# Tuning a helical minibinder against a TrpR-family protein

The target is TrpR, YerC/YecD, from Pseudomonadota.

Target sequence: MRPVFKEAEESLYQTILTLENENECRCFFSDLCTPAELEALIDRWAVVPHIANGLPYRRIHEMTGVSVTTIGRVARFLTDGSGGYKNALKKWSSAPYAANSRSNKDD

Starting binder: HLTERERERQERGFRAARRIIVEALRIARLLGDRDAERRAAELLRRIDTEPLSPAQQFRLMFQAYQIVSEAAERAGTSETFEELAQLARRAQ

The two are predicted to dock like this:
Amino acid sequence: MRPVFKEAEESLYQTILTLENENECRCFFSDLCTPAELEALIDRWAVVPHIANGLPYRRIHEMTGVSVTTIGRVARFLTDGSGGYKNALKKWSSAPYAANSRSNKDD
Amino acid sequence: HLTERERERQERGFRAARRIIVEALRIARLLGDRDAERRAAELLRRIDTEPLSPAQQFRLMFQAYQIVSEAAERAGTSETFEELAQLARRAQ
Repeated sequence: MRPVFKEAEESLYQTILTLENENECRCFFSDLCTPAELEALIDRWAVVPHIANGLPYRRIHEMTGVSVTTIGRVARFLTDGSGGYKNALKKWSSAPYAANSRSNKDD
Repeated sequence: HLTERERERQERGFRAARRIIVEALRIARLLGDRDAERRAAELLRRIDTEPLSPAQQFRLMFQAYQIVSEAAERAGTSETFEELAQLARRAQ
């Protein structure tokens, strides 16, 4: 059994912070994850906005194909987790898209 | 080259995003909020006519949720997106 080192965990986080665009993220996470692991990560993220907007779990399952068990788990972390989902939602709400986000608010 | 599983996921993502945009448009009409209606209709046009990536489709869906949240606030209601969607469906 190999120990999990705190230095490796922190190094992983620092490496993720260096990714500059979607293609770099795609390459890194495709190497890091099995296809099943990556699919599970994507499923969890995909349901976050629906849960935050009050859609019933059955509706979210019908729309996304994500299991109700996974939806319930994500909902728990959205309310009682480390704040990661809440912070990501806040950033999506305030970050401008190119032409199709809300108009530039700094003007 | 997409696998069958990847294609199915992208199709499901598109349908989910489009559904939320359509629901947002119906809610805007229910609330009588003309600015929300124009904005939601534009999202629907874009997802139906433009060559959007899956990430762009997902962001349009976020915008649809935001349009409804803002319109609900203007209308003075605390109803959620799903509650408003149900009311809009019953009004049909």

Nothing here has been measured: every structure and every effect on binding is a computed prediction.

## 1. Arg59→Lys + Glu82→Leu

The binder's Arg59, on helix 3, lies against target Trp92 and Tyr97. Its Glu82, on helix 4, touches target Leu55 and Pro56 and forms a salt bridge with the target's own Arg59. With these substitutions, affinity will probably decrease.

The lysine stays on Trp92 and hydrogen-bonds to its backbone but gives up Tyr97, while the leucine keeps only Pro56. Either the lost packing or the lost charge pair could be responsible.

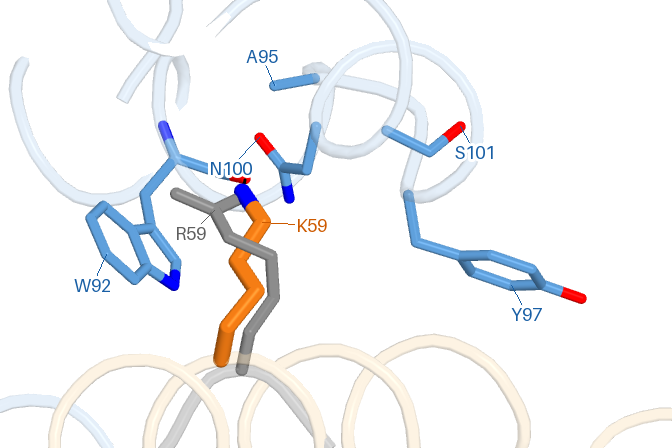
Binder Arg59→Lys near target Trp92 and Tyr97, with the old side chain gray, the new one orange and target residues blue. Each close-up shows one of several predicted models, with close polar atoms joined by dashes; the text counts only contacts that most of the models share.

## 2. Glu70→Arg + Glu82→Ala

Binder Glu70, on helix 3, has no lasting partner, whereas Glu82 pairs with target Arg59. With both substitutions installed, the mutant is predicted to bind about as well as the parent.

Arg70 also finds no partner. Ala82 touches only target Leu55, and binder Phe81 picks up target Asn53. The salt bridge from position 82 seems dispensable here.

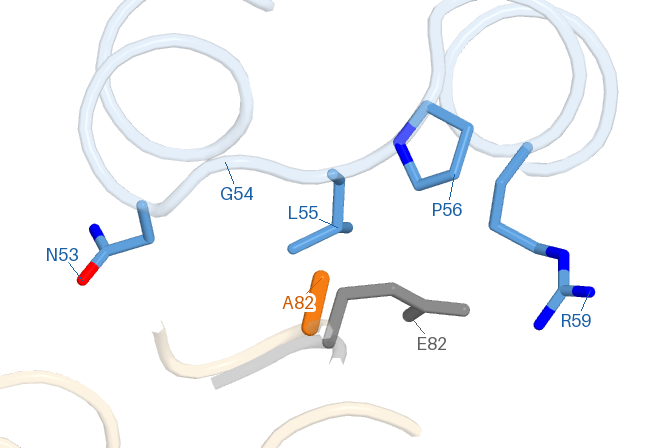
Binder Glu82→Ala beside target Leu55, Pro56 and Arg59.

## 3. Gln66→His + Glu70→Asn + Glu82→Asp

Along with Glu70 and the salt-bridging Glu82, this mutant replaces binder Gln66, which grazes target Ser93 from helix 3. The substitutions give a computed affinity that is essentially conserved.

The shorter Asp82 still reaches target Arg59 and Pro56, and neither His66 nor Asn70 engages the target. These positions appear tolerant.

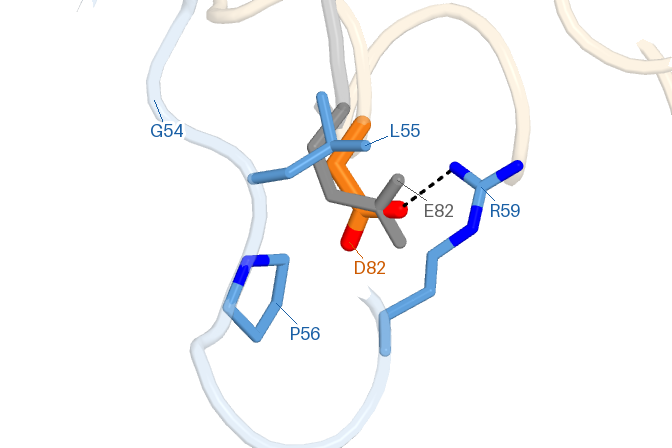
Binder Glu82→Asp with target Pro56 and Arg59.

## 4. Arg12→Tyr + Phe62→Met

Binder Arg12, on helix 1, rests on target Thr64 and Gly65. Phe62, on helix 3, covers the target's hydrophobic patch of Trp45, Pro49, Leu89 and Trp92. Engineered into the parent, the pair roughly preserves modelled binding.

Tyr12 adds target Met63, while Met62 retains just Pro49 and Trp92. Either both changes matter little, or a gain offsets a loss.

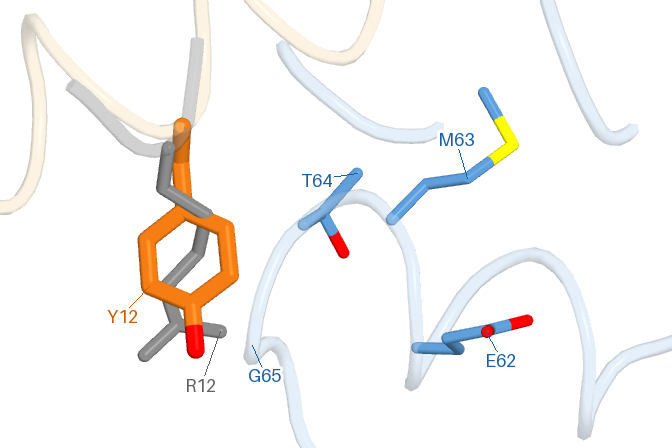
Binder Arg12→Tyr next to target Met63, Thr64 and Gly65.

## 5. Arg19→Glu + Asp35→Glu

Binder Arg19, on helix 1, leans on target Met63 but sits close to the like-charged target Arg59. Asp35, on helix 2, makes no stable contact. The mutant's predicted affinity exceeds the parent's, and both substitutions are carried forward.

Glu19 forms a salt bridge with target Arg59, turning repulsion into attraction. That is the likely source of the gain, since Glu35 stays clear of the target, although the two are not tested separately.

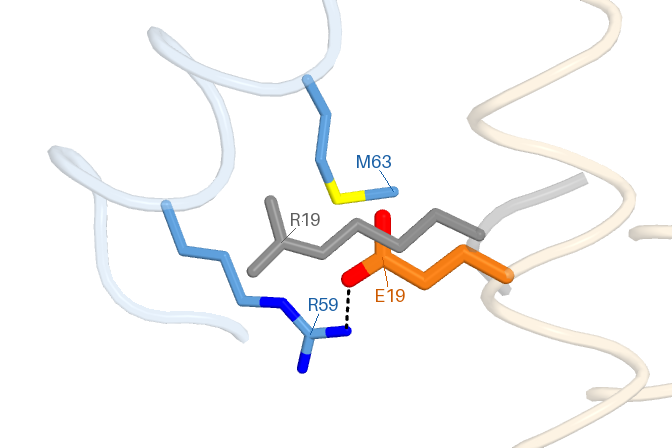
Binder Arg19→Glu near target Arg59 and Met63.

## 6. Arg9→Asn + Phe58→Met + Tyr65→His

Binder Arg9, on helix 1, pairs with target Glu39. On helix 3, Phe58 sits against target Trp45, Ala46, Pro49 and Trp92, and Tyr65 spans Pro49, His50, Asn53 and Leu55, hydrogen-bonding to His50. For this mutant, predicted binding is far lower.

Asn9 loses the salt bridge, Met58 holds only Trp45, and His65 only Asn53. With so much removed at once, we cannot apportion the damage.

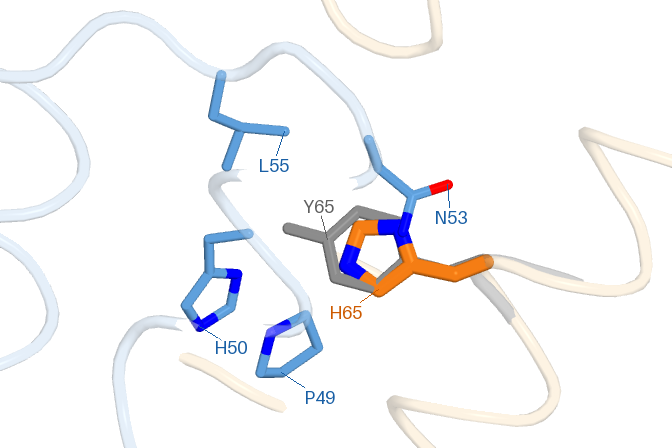
Binder Tyr65→His by target Pro49, His50, Asn53 and Leu55, with the old binder superposed on the new pose.

## 7. Gln56→Glu + Tyr65→Leu

Binder Gln56, on helix 3, has no regular partner, in contrast to the well-seated Tyr65. With these substitutions, affinity will probably fall sharply.

Glu56 remains unengaged. Leu65 keeps target Pro49 and Asn53 but loses Leu55 and His50, hydrogen bond included. This points to position 65, where hydrophobicity alone seems a poor replacement for a long ring with a polar tip.

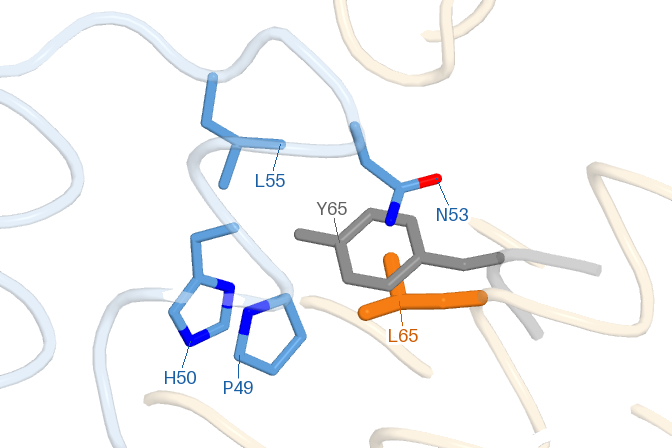
Binder Tyr65→Leu among target Pro49, His50, Asn53 and Leu55.

## 8. Arg5→Leu + Ser53→Asn + Tyr65→His

Binder Arg5, on helix 1, pairs with target Glu39, loop residue Ser53 has no firm contact, and Tyr65 lies across target Pro49 and His50. The mutant is expected to prove a much inferior binder.

Neither Leu5 nor the new loop asparagine holds the target. This time His65 does hydrogen-bond to target His50, yet it misses Pro49 and Leu55. The tyrosine's packing probably matters beyond its hydrogen bond, though the lost salt bridge may contribute.

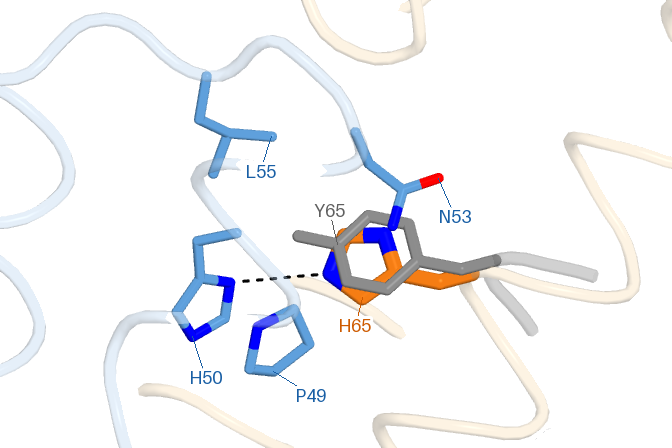
Binder Tyr65→His facing target His50 and Asn53.

## 9. Arg12→Tyr + Phe58→Leu

In this parent, binder Arg12 touches target Thr64, and Phe58 fills the surface around target Trp45, Pro49 and Trp92. The pair gives a modelled affinity that is severely compromised.

Tyr12 spreads over target Met63, Thr64 and Gly65, just as in mutant 4, where it was tolerated. Leu58 makes no lasting contact, and binder Arg59 loses a hydrogen bond to the Trp92 backbone. Removing the phenyl ring is the likelier cause.

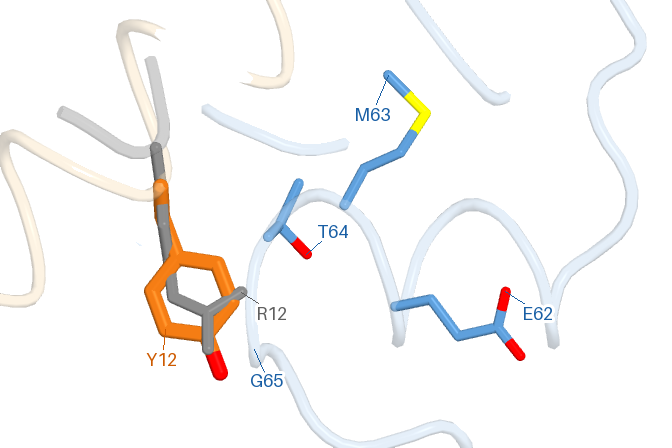
Binder Arg12→Tyr alongside target Met63, Thr64 and Gly65.

## 10. Phe62→Asn + Ser69→Arg + Ala72→Lys

Binder Phe62 covers target Trp45, Pro49, Leu89 and Trp92, while Ser69 and Ala72, farther along helix 3, have no stable partners. Together the substitutions tighten predicted binding, and this mutant becomes the parent.

Asn62 keeps Pro49 and Trp92, Arg69 reaches out to hydrogen-bond with target Asn53, and Lys72 stays free. Binder Arg59 moves its backbone hydrogen bond from target Trp92 to Lys91, and Phe81 takes over target Leu55 from Glu82. The new bond to Asn53 may help, but no substitution is isolated. Position 62 apparently does not require a ring.

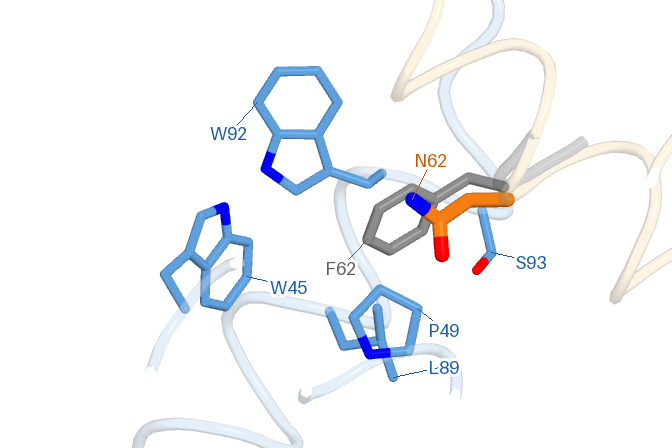
Binder Phe62→Asn with target Trp45, Pro49, Leu89 and Trp92.

## 11. Ile67→Val + Arg89→Tyr

Binder Ile67, on helix 3, does not engage the target, and Arg89, on helix 4, sits near the like-charged target Arg59. The computed affinity about equals the parent's, so the parent stays.

Neither new residue makes a lasting contact, and the hydrogen bond to target Lys91 drops out. Unlike at position 19, removing the repulsion creates no salt bridge, which may be why no gain appears.

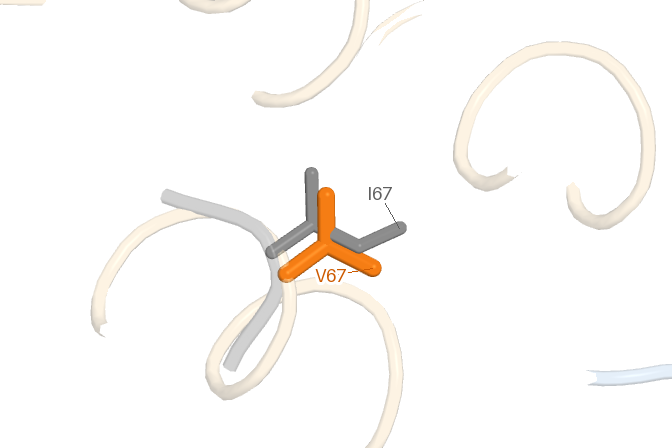
Binder Ile67→Val, with no target residue near enough to draw.

## 12. Ile20→Leu + Gln56→Ile

Binder Ile20, on helix 1, rests against target Met63, and Gln56 has no partner. For this pair, predicted binding is lower.

Leu20 still meets Met63, Ile56 gains target Asn100, and binder Arg12 hydrogen-bonds to the backbone of target Glu62. The bond to Lys91 disappears, but mutant 11 tolerated that, so the contacts do not explain the decline.

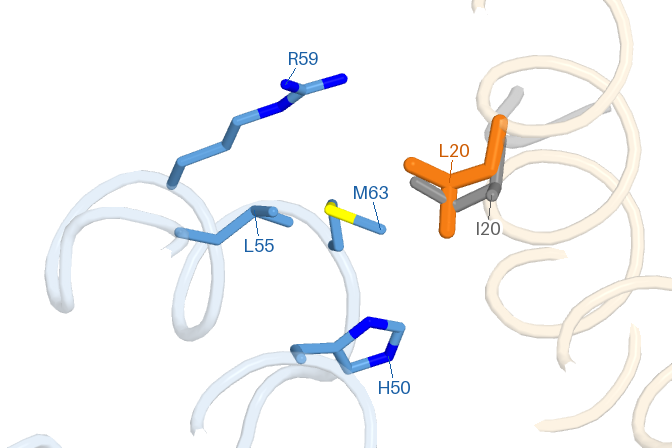
Binder Ile20→Leu near target His50, Leu55, Arg59 and Met63.

## 13. Glu19→Arg + Asn62→Phe + Arg69→Ser

These substitutions restore starting residues. Binder Glu19 pairs with target Arg59, Asn62 touches target Pro49 and Trp92, and Arg69 bonds to target Asn53. With the reversions, affinity will probably decrease.

The pose shifts, the repulsion at position 19 returns and the bond to Asn53 is gone. Phe62 regains target Leu89, evidently without compensating. This supports the value of the three parent residues as a group.

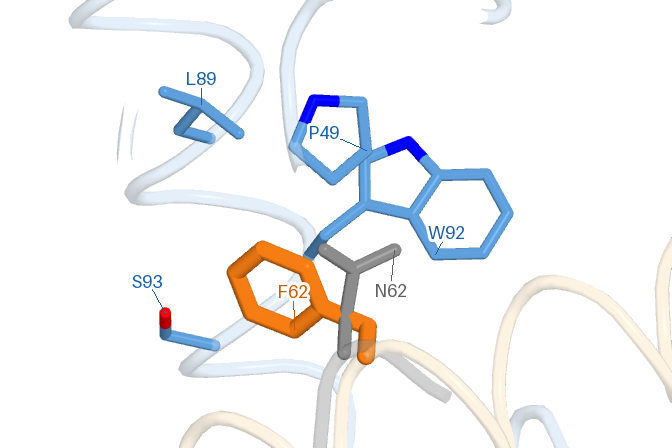
Binder Asn62→Phe against target Pro49, Leu89 and Trp92.

## 14. Phe58→His + Asn62→Val

Binder Phe58 contacts target Trp45, Pro49 and Trp92, sharing the last two with Asn62. With both replaced, the mutant is predicted to be an inferior binder.

Val62 keeps those partners and adds target Ser93. His58 touches and hydrogen-bonds to Trp92 but leaves Trp45 and Pro49. A smaller, polar ring seems to cover this nonpolar surface too sparsely.

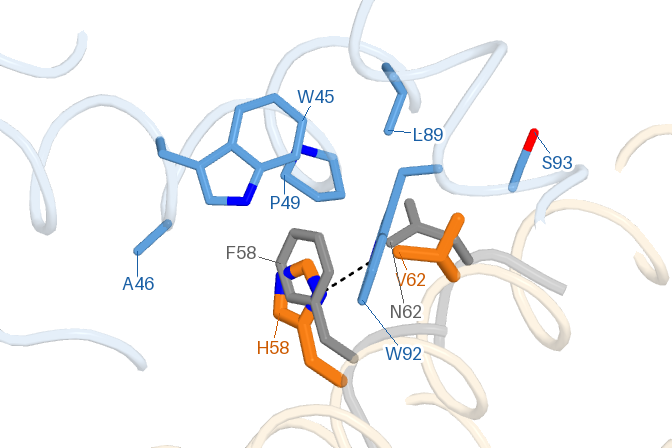
Binder Asn62→Val and Phe58→His near target Trp45, Pro49, Trp92 and Ser93.

## 15. Ala55→Pro + Phe58→Leu

Binder Ala55, on helix 3, touches target Trp92, and Phe58 links that tryptophan to Trp45 and Pro49. The substitutions give an expected affinity that is compromised.

The pose moves. Pro55 and Leu58 both touch only Trp92, and binder Asn62 loses it. Proline may disturb the helix, but the result also fits mutant 9, where leucine likewise left Trp45 and Pro49 uncovered.

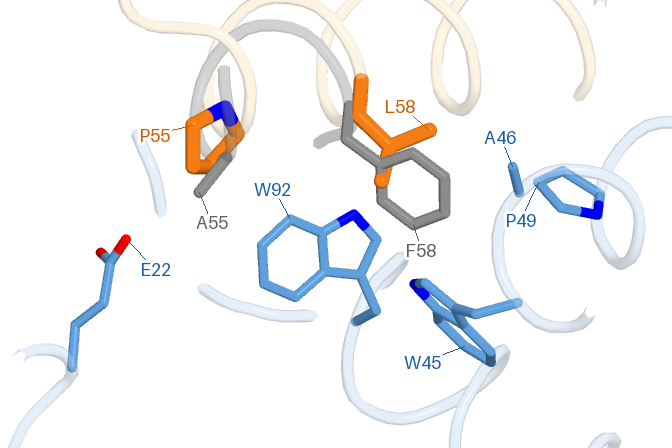
Binder Phe58→Leu and Ala55→Pro by target Trp45, Pro49 and Trp92.

## 16. Glu19→Gly + Arg59→Met

Binder Glu19 pairs with target Arg59, while the binder's Arg59 lies on target Trp92 and hydrogen-bonds to the Lys91 backbone. Engineered into the parent, the pair loosens modelled binding.

Gly19 loses the salt bridge and may also weaken helix 1. Met59 stays on Trp92 without the hydrogen bond. The binder shifts, and its Asn62 comes away from target Pro49 and Trp92. Either substitution could be to blame.

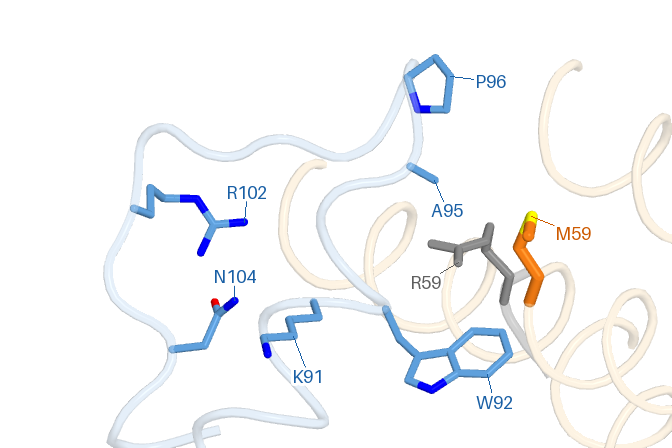
Binder Arg59→Met next to target Lys91 and Trp92.

## 17. Arg12→Lys + Phe58→Ser

Binder Arg12 touches target Thr64, and Phe58 covers target Trp45, Pro49 and Trp92. The mutant's predicted affinity trails the parent's.

Lys12 only brushes target Met63, Thr64 and Gly65. Ser58 hydrogen-bonds to Trp92 but supplies none of the ring's packing, and binder Asn62 loses Trp92 too. As with histidine, a polar link seems not to replace the hydrophobic contact.

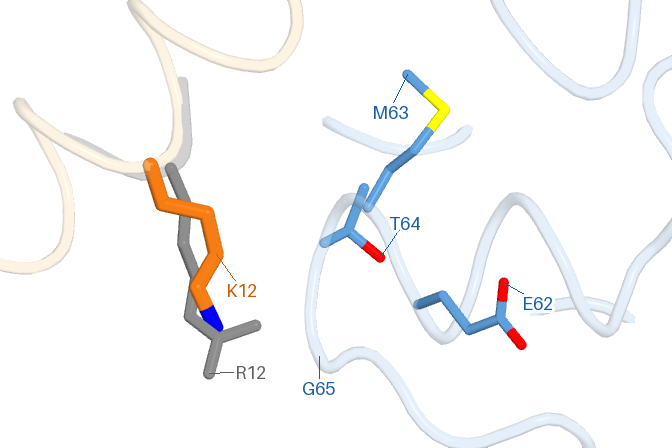
Binder Arg12→Lys near target Met63, Thr64 and Gly65.

## What this target wants from a binder

The best design is mutant 10, carrying Arg19→Glu + Asp35→Glu + Phe62→Asn + Ser69→Arg + Ala72→Lys. It is predicted to bind better than the starting design, with a confidently modelled interface.

Final binder: HLTERERERQERGFRAAREIIVEALRIARLLGDREAERRAAELLRRIDTEPLSPAQQFRLMNQAYQIVREAKERAGTSETFEELAQLARRAQ

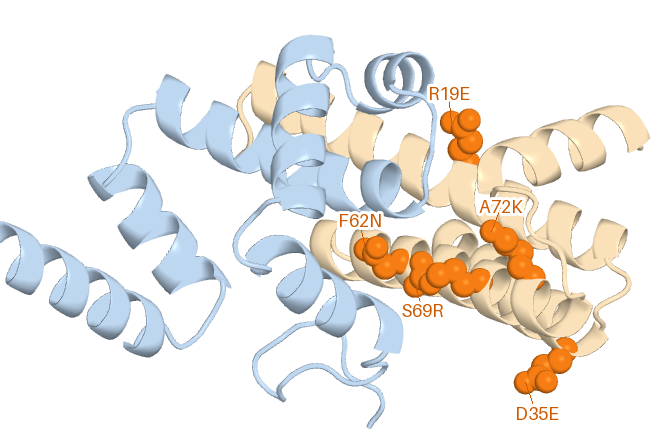
The final complex, with the target pale blue, the binder pale orange and side chains that differ from the start as orange spheres.

Above all, the predictions favor two aromatic anchors on binder helix 3: Phe58 on target Trp45, Pro49 and Trp92, and Tyr65 across target Pro49, His50, Asn53 and Leu55. Every mutant replacing either fares worse, though always with other substitutions present. Between them, position 62 accepts something smaller or polar.

Around this core, the predictions favor complementary charges and long polar side chains. Binder Glu19, Glu23 and Glu82 pair with target Arg59, although Glu82 appears replaceable. Binder Arg5 and Arg9 meet target Glu39, with Arg9 also reaching Asp43. Binder Arg69 bonds to target Asn53, and binder Arg59 lies on target Trp92. These arginines, like Ile20 on target Met63, are worth keeping, though their individual contributions are unresolved.

The changes to avoid are smaller or more polar residues at binder positions 58 and 65, and a positive charge at position 19, facing the target's Arg59.